A phenylalanine sits on a helix of the target, a bacterial SpoIIAA-like protein, its oily ring sharing the surface with a histidine, a lysine and an arginine. The binder is a helical minibinder of 94 residues.

Target sequence: MTDLKVIKTDWEPANRLIVTHISGDLDKEDVIRWEESLQAALDQVEDGGTFRIFVNLHGFTALNFDAHKHFRNIIPLTLAEYGWRVGYVAMFEEEASGLVLSSKRNIRCLAAAHCHQDETKIAKYESLYSSPNERFFTDPEMAEAWIRSIA

Starting binder: MSEKLKKAKKYLKIVKKYKKRFYSKDKNIDYEKEVEKIEAMASEVGLRFIKNMAKDIKSDLKSKERESMYEFLLDLFEEKLEELIEELEEEEEQ

Predicted structure:
Amino acid sequence: MTDLKVIKTDWEPANRLIVTHISGDLDKEDVIRWEESLQAALDQVEDGGTFRIFVNLHGFTALNFDAHKHFRNIIPLTLAEYGWRVGYVAMFEEEASGLVLSSKRNIRCLAAAHCHQDETKIAKYESLYSSPNERFFTDPEMAEAWIRSIA
Amino acid sequence: MSEKLKKAKKYLKIVKKYKKRFYSKDKNIDYEKEVEKIEAMASEVGLRFIKNMAKDIKSDLKSKERESMYEFLLDLFEEKLEELIEELEEEEEQ
């Protein structure tokens, strides 16, 4: 069990890259802070712009069901606002039925790298839901190298 | 090896199998039956928090969130089984 919480989101305009990182045992308030940090970074992207995103969840565990329920919707719903349907939404058909893609401020998400420590989950997501512009990793260094390379 | 340790290792293998089935998009998962099995397994190894969570989840399996609740239960049970196994192995090596 890690004791250190990480909640950080950065926008790198030169690289058109949002790097968002959570780690540690997070409760719902922590997850809300993460969601706010993600929105703050997205607010920095100019109207009509583009971004790619590195979603680094390596070391993250939701502390309870309330945190987990809030957490799991953040990336799918947020990226859908920018025209991106994450591939793993297909795992959750009942919840996915309401997902609507839009073009908030004419900004588009062009690629996503996802990182998490769970080898079983990641192997299946990579096998079933990856694409040329969406990949799943257990190693955060590999995930970062990949998402930076496709620009 | 203690009986509890043997059970914990057996149940960890079962949980990993359930996770592989879940992530393979198996549409034939009987969530109520599998959550009941998890509740029993957690009880057998003294993981009360997991047992209670499984019991609470059964009341919500009709909701649109059932898959996410099941996923969370599997992830947490796996984690706690791994911790329990490490703890028990250290006790037997003393």
């Amino acid at each position: 069990m890690t004791d250190l919480k990480v909640i950080k989101t950065d926008w790198e305009p030169a690289n058109r890259l949002i790097v968002t990182h959570i780690s540690g045992d997070l409760d719902k308030e922590d997850v809300i802070r993460w969601e706010e940090s993600l929105q703050a970074a997205l607010d920095q992207v100019e109207d009509g712009g583009t971004f790619r995103i590195f979603v680094n969840l390596h070391g993250f565990t939701a502390l309870n069901f309330d945190a987990h329920k809030h957490f799991r919707n953040i990336i799918p719903l947020t990226l859908a606002e920018y025209g991106w349907r994450v591939g793993y939404v297909a795992m959750f058909e009942e919840e996915a039925s309401g997902l609507v893609l839009s073009s908030k401020r004419n900004i588009r998400c062009l690629a996503a790298a996802h990182c998490h420590q769970d080898e079983t989950k990641i192997a299946k997501y990579e096998s079933l839901y990856s694409s040329p512009n969406e990949r799943f990793f257990t190693d955060p260094e590999m995930a970062e190298a990949w998402i930076r390379s496709i620009a | 090896m203690s009986e509890k340790l043997k059970k914990a290792k057996k149940y960890l293998k079962i949980v990993k199998k359930y996770k592989k089935r879940f992530y393979s998009k198996d549409k034939n998962i009987d969530y109520e039956k599998e959550v009941e099995k998890i509740e029993a397994m957690a009880s057998e190894v003294g993981l009360r928090f997991i047992k209670n969570m499984a019991k609470d989840i059964k009341s919500d399996l009709k909701s649109k969130e059932r898959e996410s609740m099941y996923e969370f239960l599997l992830d947490l049970f796996e984690e706690k089984l791994e911790e329990l196994i490490e703890e028990l192995e250290e006790e037997e090596e003393q």

Every structure and effect described here comes from computation, not measurement. Each round mutates only the binder, starting from the best design so far.

## Round 1: Glu67

We begin with Glu67 to Ala, in helix 4. The starting binder has no reliable placement on the target, so the glutamate has no known partners. The resulting complex is likely no different in strength. Its placement is still uncertain, leaving no contacts to interpret, and Glu67 stays.

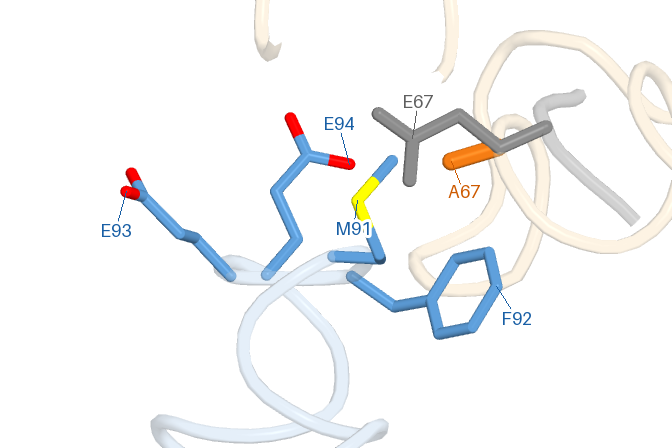
Glu67 to Ala near target Met91, Phe92, Glu93 and Glu94, with the old side chain gray, the new one orange and target residues blue. Dashes in these pictures mark polar contacts in a single prediction; a bond that most other predictions lack is treated as absent in the text.

## Round 2: Met53 and Met69

Next come Met53 to Ile in helix 3 and Met69 to Leu in helix 4, again without trustworthy starting contacts. The pair is predicted to make a better binder, which becomes the best design so far.

Leu69 rests against the target's Phe65, while Ile53 makes no consistent contact. Leucine is less flexible than methionine and may fit the ring more snugly, though Ile53 could also help through the binder's fold.

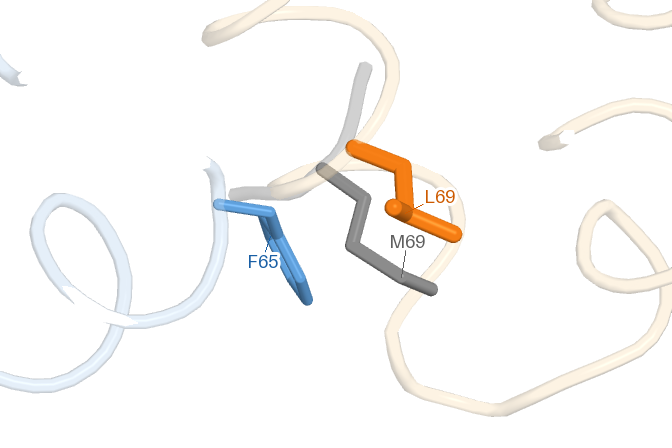
Met69 to Leu beside target Phe65.

## Round 3: Glu79

The mutation is Glu79 to Lys, in helix 4. The glutamate touches and hydrogen-bonds to the target's Thr61, close to the negatively charged target Asp25. In short, binding likely improves, and Lys79 is carried forward.

Lysine preserves both interactions with Thr61 and forms a salt bridge with Asp25. Turning repulsion into attraction probably explains the gain. Elsewhere, binder Glu67 now meets target Phe92.

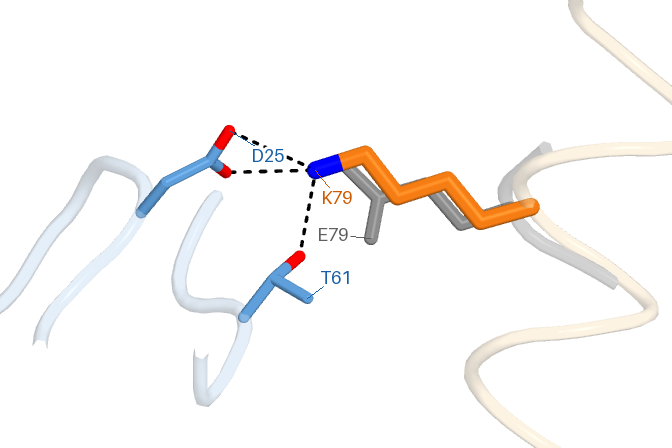
Glu79 to Lys with target Asp25 and Thr61.

## Round 4: Phe72

Phe72 to Gln replaces a helix 4 ring that lies across the target's Ala62, Leu63, Asn64, Phe65 and His68. With this mutation, the binder may well bind far less avidly, according to the prediction. It no longer settles into a dependable position, presumably because a polar amide cannot cover the patch as a broad, nonpolar ring does. Phe72 stays.

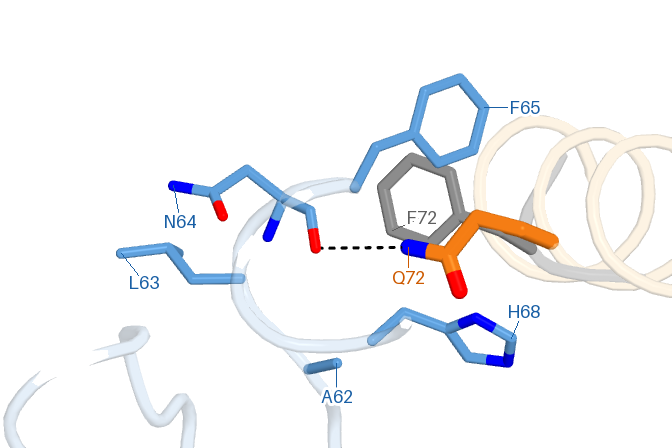
Phe72 to Gln with target Ala62, Leu63, Asn64, Phe65 and His68.

## Round 5: Lys19, Glu65 and Ser68

This round combines Lys19 to Met in helix 1 with Glu65 to Phe and Ser68 to Leu in helix 4. Lys19 and Glu65 form salt bridges with target Asp118 and Lys69, respectively, and Ser68 touches target Phe65. The variant is expected to bind much less avidly than the best design so far, and is dropped.

Met19 only grazes target Asp118 and Thr120, the new phenylalanine leans on Lys69, and Leu68 reaches target Phe65, Arg72 and Phe92. Both bridges vanish, as do the contacts of binder Lys27 and Glu67 with target Glu93 and Phe92. Lost charge pairing is a plausible cause, but this round alone cannot single out a mutation.

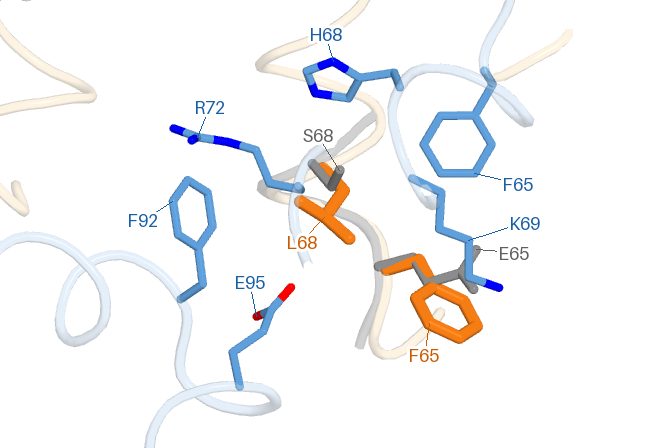
Ser68 to Leu and Glu65 to Phe near target Phe65, Lys69, Arg72 and Phe92.

## Round 6: Lys19 and Glu65

Lys19 to Arg and Glu65 to Asn alter the same partners of target Asp118 and Lys69. Predicted affinity goes down, so neither is kept.

Arg19 maintains the bridge to Asp118, but neutral Asn65 merely brushes target Phe65, Lys69 and Glu94. That points toward the missing Lys69 bridge, although binder Lys25 and Lys27 also lose hold of target Met91 and Glu93.

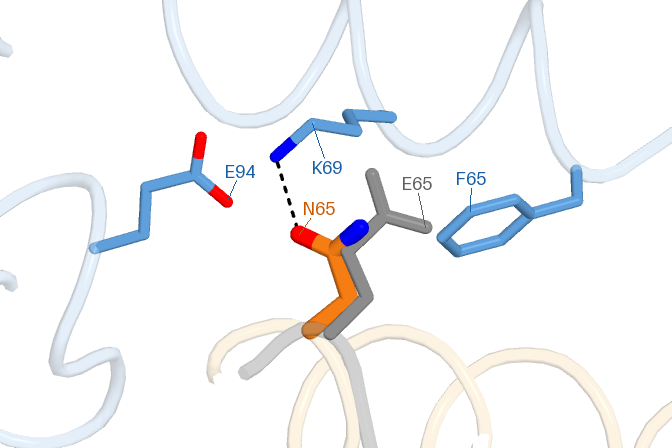
Glu65 to Asn with target Phe65, Lys69 and Glu94.

## Round 7: Lys19 and Lys64

Here the mutations are Lys19 to Tyr and Lys64 to Tyr. The first lysine pairs with target Asp118, and the second, in a loop, lies against target Glu94. The complex is likely far looser than with the best design so far, and both lysines stay.

The variant cannot be placed reliably. Trading positive charges for bulky rings beside two acidic residues may be responsible, but there are no contacts to confirm it.

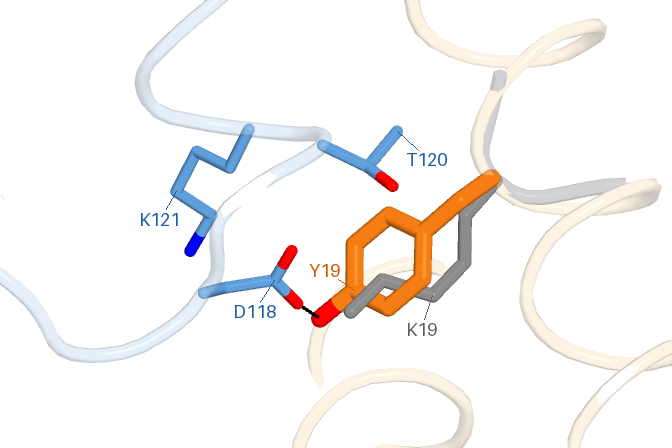
Lys19 to Tyr near target Asp118, Thr120 and Lys121.

## Round 8: Tyr23, Ser24 and Phe72

Tyr23 to Trp and Ser24 to Gln, in helix 1, accompany Phe72 to Val. Tyr23 nestles among target Met91, Lys121, Lys124 and Tyr125, Ser24 hydrogen-bonds to that Lys124, and Phe72 covers the patch around target Phe65. The trio is predicted to leave a much poorer binder and is set aside.

No clear binding arrangement survives. Valine's small size could suffice to explain this, given round 4, so we learn little about the helix 1 mutations.

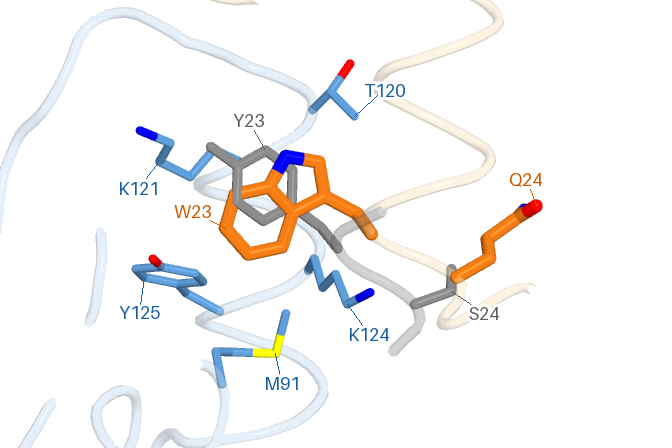
Tyr23 to Trp and Ser24 to Gln near target Met91, Lys121, Lys124 and Tyr125.

## Round 9: Ser68

Ser68 to Leu now appears alone, replacing the serine that touches target Phe65. The verdict is likely better binding, and this becomes the best design so far.

Leu68 spans target Phe65, Arg72 and Phe92. Burying a larger nonpolar side chain against two rings apparently outweighs the loss of bridges from binder Lys27 and Glu71 to target Glu93 and Lys121. Notice that its companions masked this benefit in round 5.

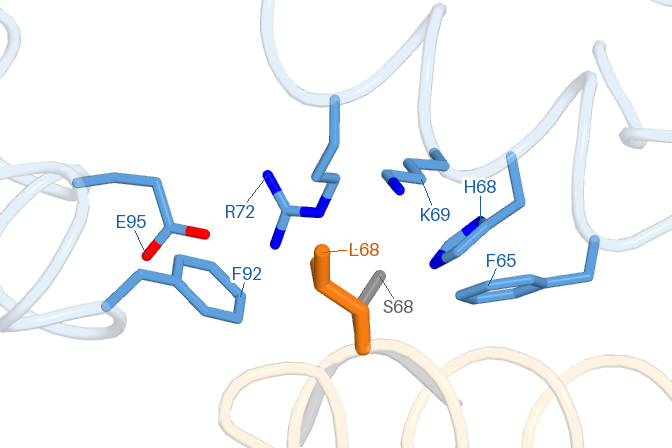
Ser68 to Leu among target Phe65, Arg72 and Phe92.

## Round 10: Lys37

Lys37 to Glu reverses a charge in helix 2, at a position with no lasting target contact. The modelled binder may well bind just as before, so Lys37 stays.

Glu37 also finds no partner, which probably explains the indifference. Binder Lys25 and Glu67 slip away from target Met91 and Phe92 at no apparent cost.

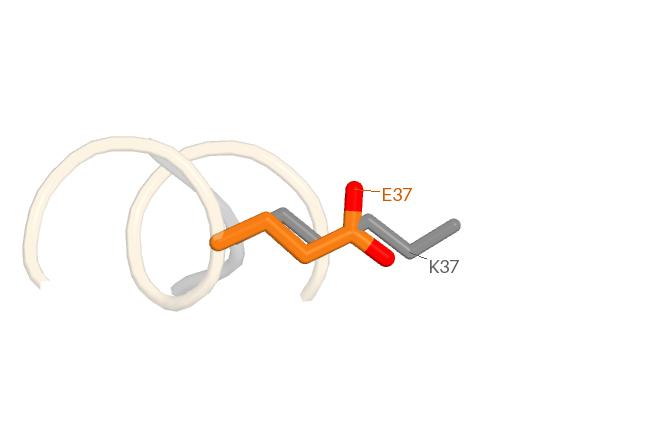
Lys37 to Glu, with no target residue near enough to draw.

## Round 11: Lys19

Lys19 to Met is tried by itself. The lysine currently bridges to target Asp118 and touches target Thr120. The variant is expected to bind about as avidly as the best design so far, and is not adopted.

Met19 scarcely reaches either residue, so this bridge seems dispensable. By elimination, Glu65 to Phe becomes the main suspect in round 5, although mutations can behave differently in combination.

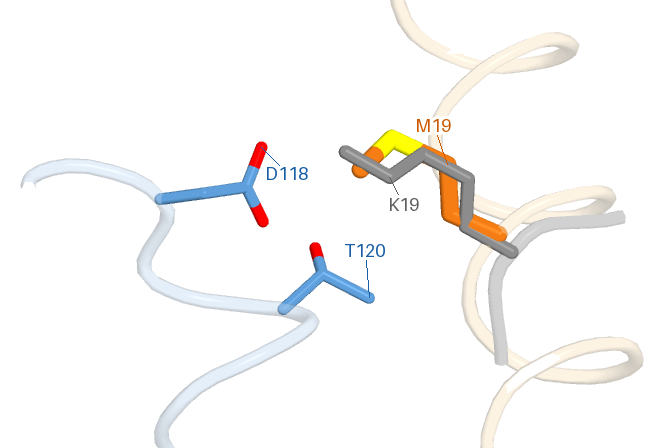
Lys19 to Met with target Asp118 and Thr120.

## Round 12: Glu71, Phe72 and Lys79

Helix 4 receives Glu71 to Arg, Phe72 to Arg and Lys79 to Ile. Glu71 hydrogen-bonds to target His68 and pairs with target Arg72. Phe72 covers target Asn64, Phe65 and His68, while Lys79 engages target Asp25 and Thr61. Predicted affinity falls sharply, and all three are discarded.

The binder's position becomes uncertain again. Added positive charge near the target's Arg72, the missing ring and the lost partner for Asp25 could each contribute.

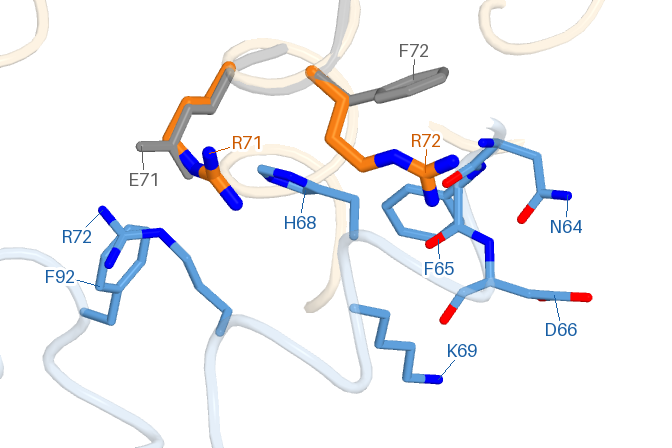
Phe72 to Arg and Glu71 to Arg, laid onto the earlier design's pose, near target Asn64, Phe65, His68 and Arg72.

## Round 13: Lys16 and Lys20

In helix 1, we have Lys16 to Arg and Lys20 to Asp. Lys16 skims target Thr120, and Lys20 rests against it. The complex is likely about as tight as before, so the best design so far stands.

Arg16 still only skims Thr120, while Asp20 gains a salt bridge with target Lys124. Such a bridge may do no more than repay the cost of displacing water and giving up the old contact.

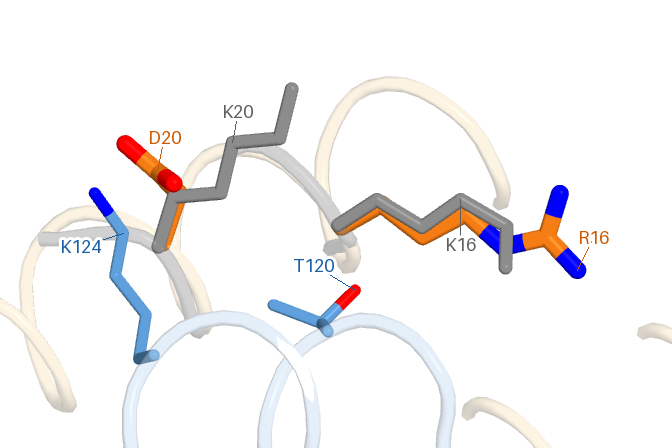
Lys20 to Asp and Lys16 to Arg with target Thr120 and Lys124.

## Round 14: Lys16, Phe49 and Glu78

Lys16 to Arg returns with Phe49 to Lys in helix 3 and Glu78 to Asn in helix 4. Lys16 grazes target Thr120, Phe49 has no regular target partner, and Glu78 sits near the similarly charged target Asp118. The combination is predicted to make a better binder, and all three are carried forward.

Arg16 and Lys49 make only glancing contact with target Thr120 and Leu63, respectively, and Asn78 makes none that persists. Relief of repulsion from Asp118 is a reasonable explanation, but no variant isolates it.

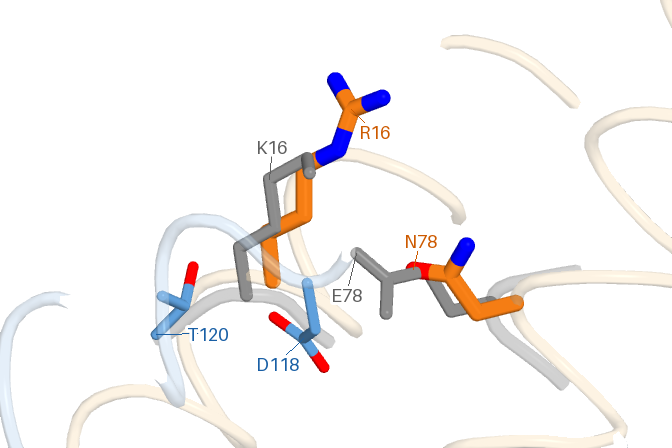
Lys16 to Arg and Glu78 to Asn with target Asp118 and Thr120.

## Round 15: Arg66

Arg66 to Lys exchanges positive side chains at a helix 4 position that does not consistently touch the target. Binding likely does not change, and Arg66 stays.

Lys66 is equally unengaged, as one might expect of a conservative swap. The bridge from binder Lys27 to target Glu93 reappears without evident benefit.

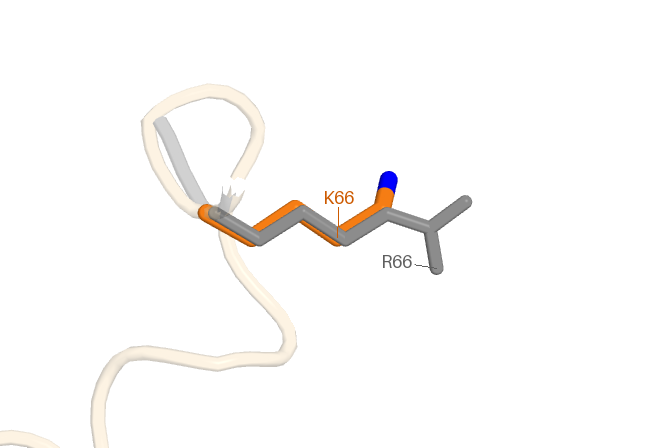
Arg66 to Lys, with no target residue close enough to show.

## What the target wants

The best design overall comes from round 14 and is predicted to bind far better than the start, with a confidently modelled interface. It carries Lys16 to Arg, Phe49 to Lys, Met53 to Ile, Ser68 to Leu, Met69 to Leu, Glu78 to Asn and Glu79 to Lys.

Final binder: MSEKLKKAKKYLKIVRKYKKRFYSKDKNIDYEKEVEKIEAMASEVGLRKIKNIAKDIKSDLKSKERELLYEFLLDLFNKKLEELIEELEEEEEQ

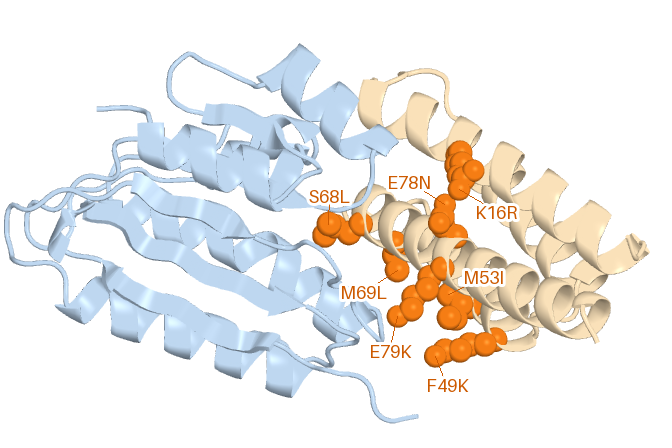
The final complex, with the target pale blue, the binder pale orange and side chains that differ from the start as orange spheres.

The predictions favor a nonpolar cluster on binder helix 4 around the target's Phe65: an aromatic ring at position 72 and leucines at 68 and 69, with Leu68 also reaching target Phe92. Helix 1 supplies a second patch, where Phe22 meets target Met91 and Tyr23 and Ser24 meet target Lys124, though their individual worth is untested.

Around this core, they favor complementary charges: binder glutamates at 65 and 71 facing target Lys69 and Arg72, and lysine at 79 facing target Asp25. A neutral residue at binder position 78 may suit target Asp118, which still has binder Asp75 as a like-charged neighbor. Bridges from binder positions 19 and 20 appear optional. The predictions argue against a small or polar residue at 72, an acid at 79 and, less directly, removing the negative charge at 65.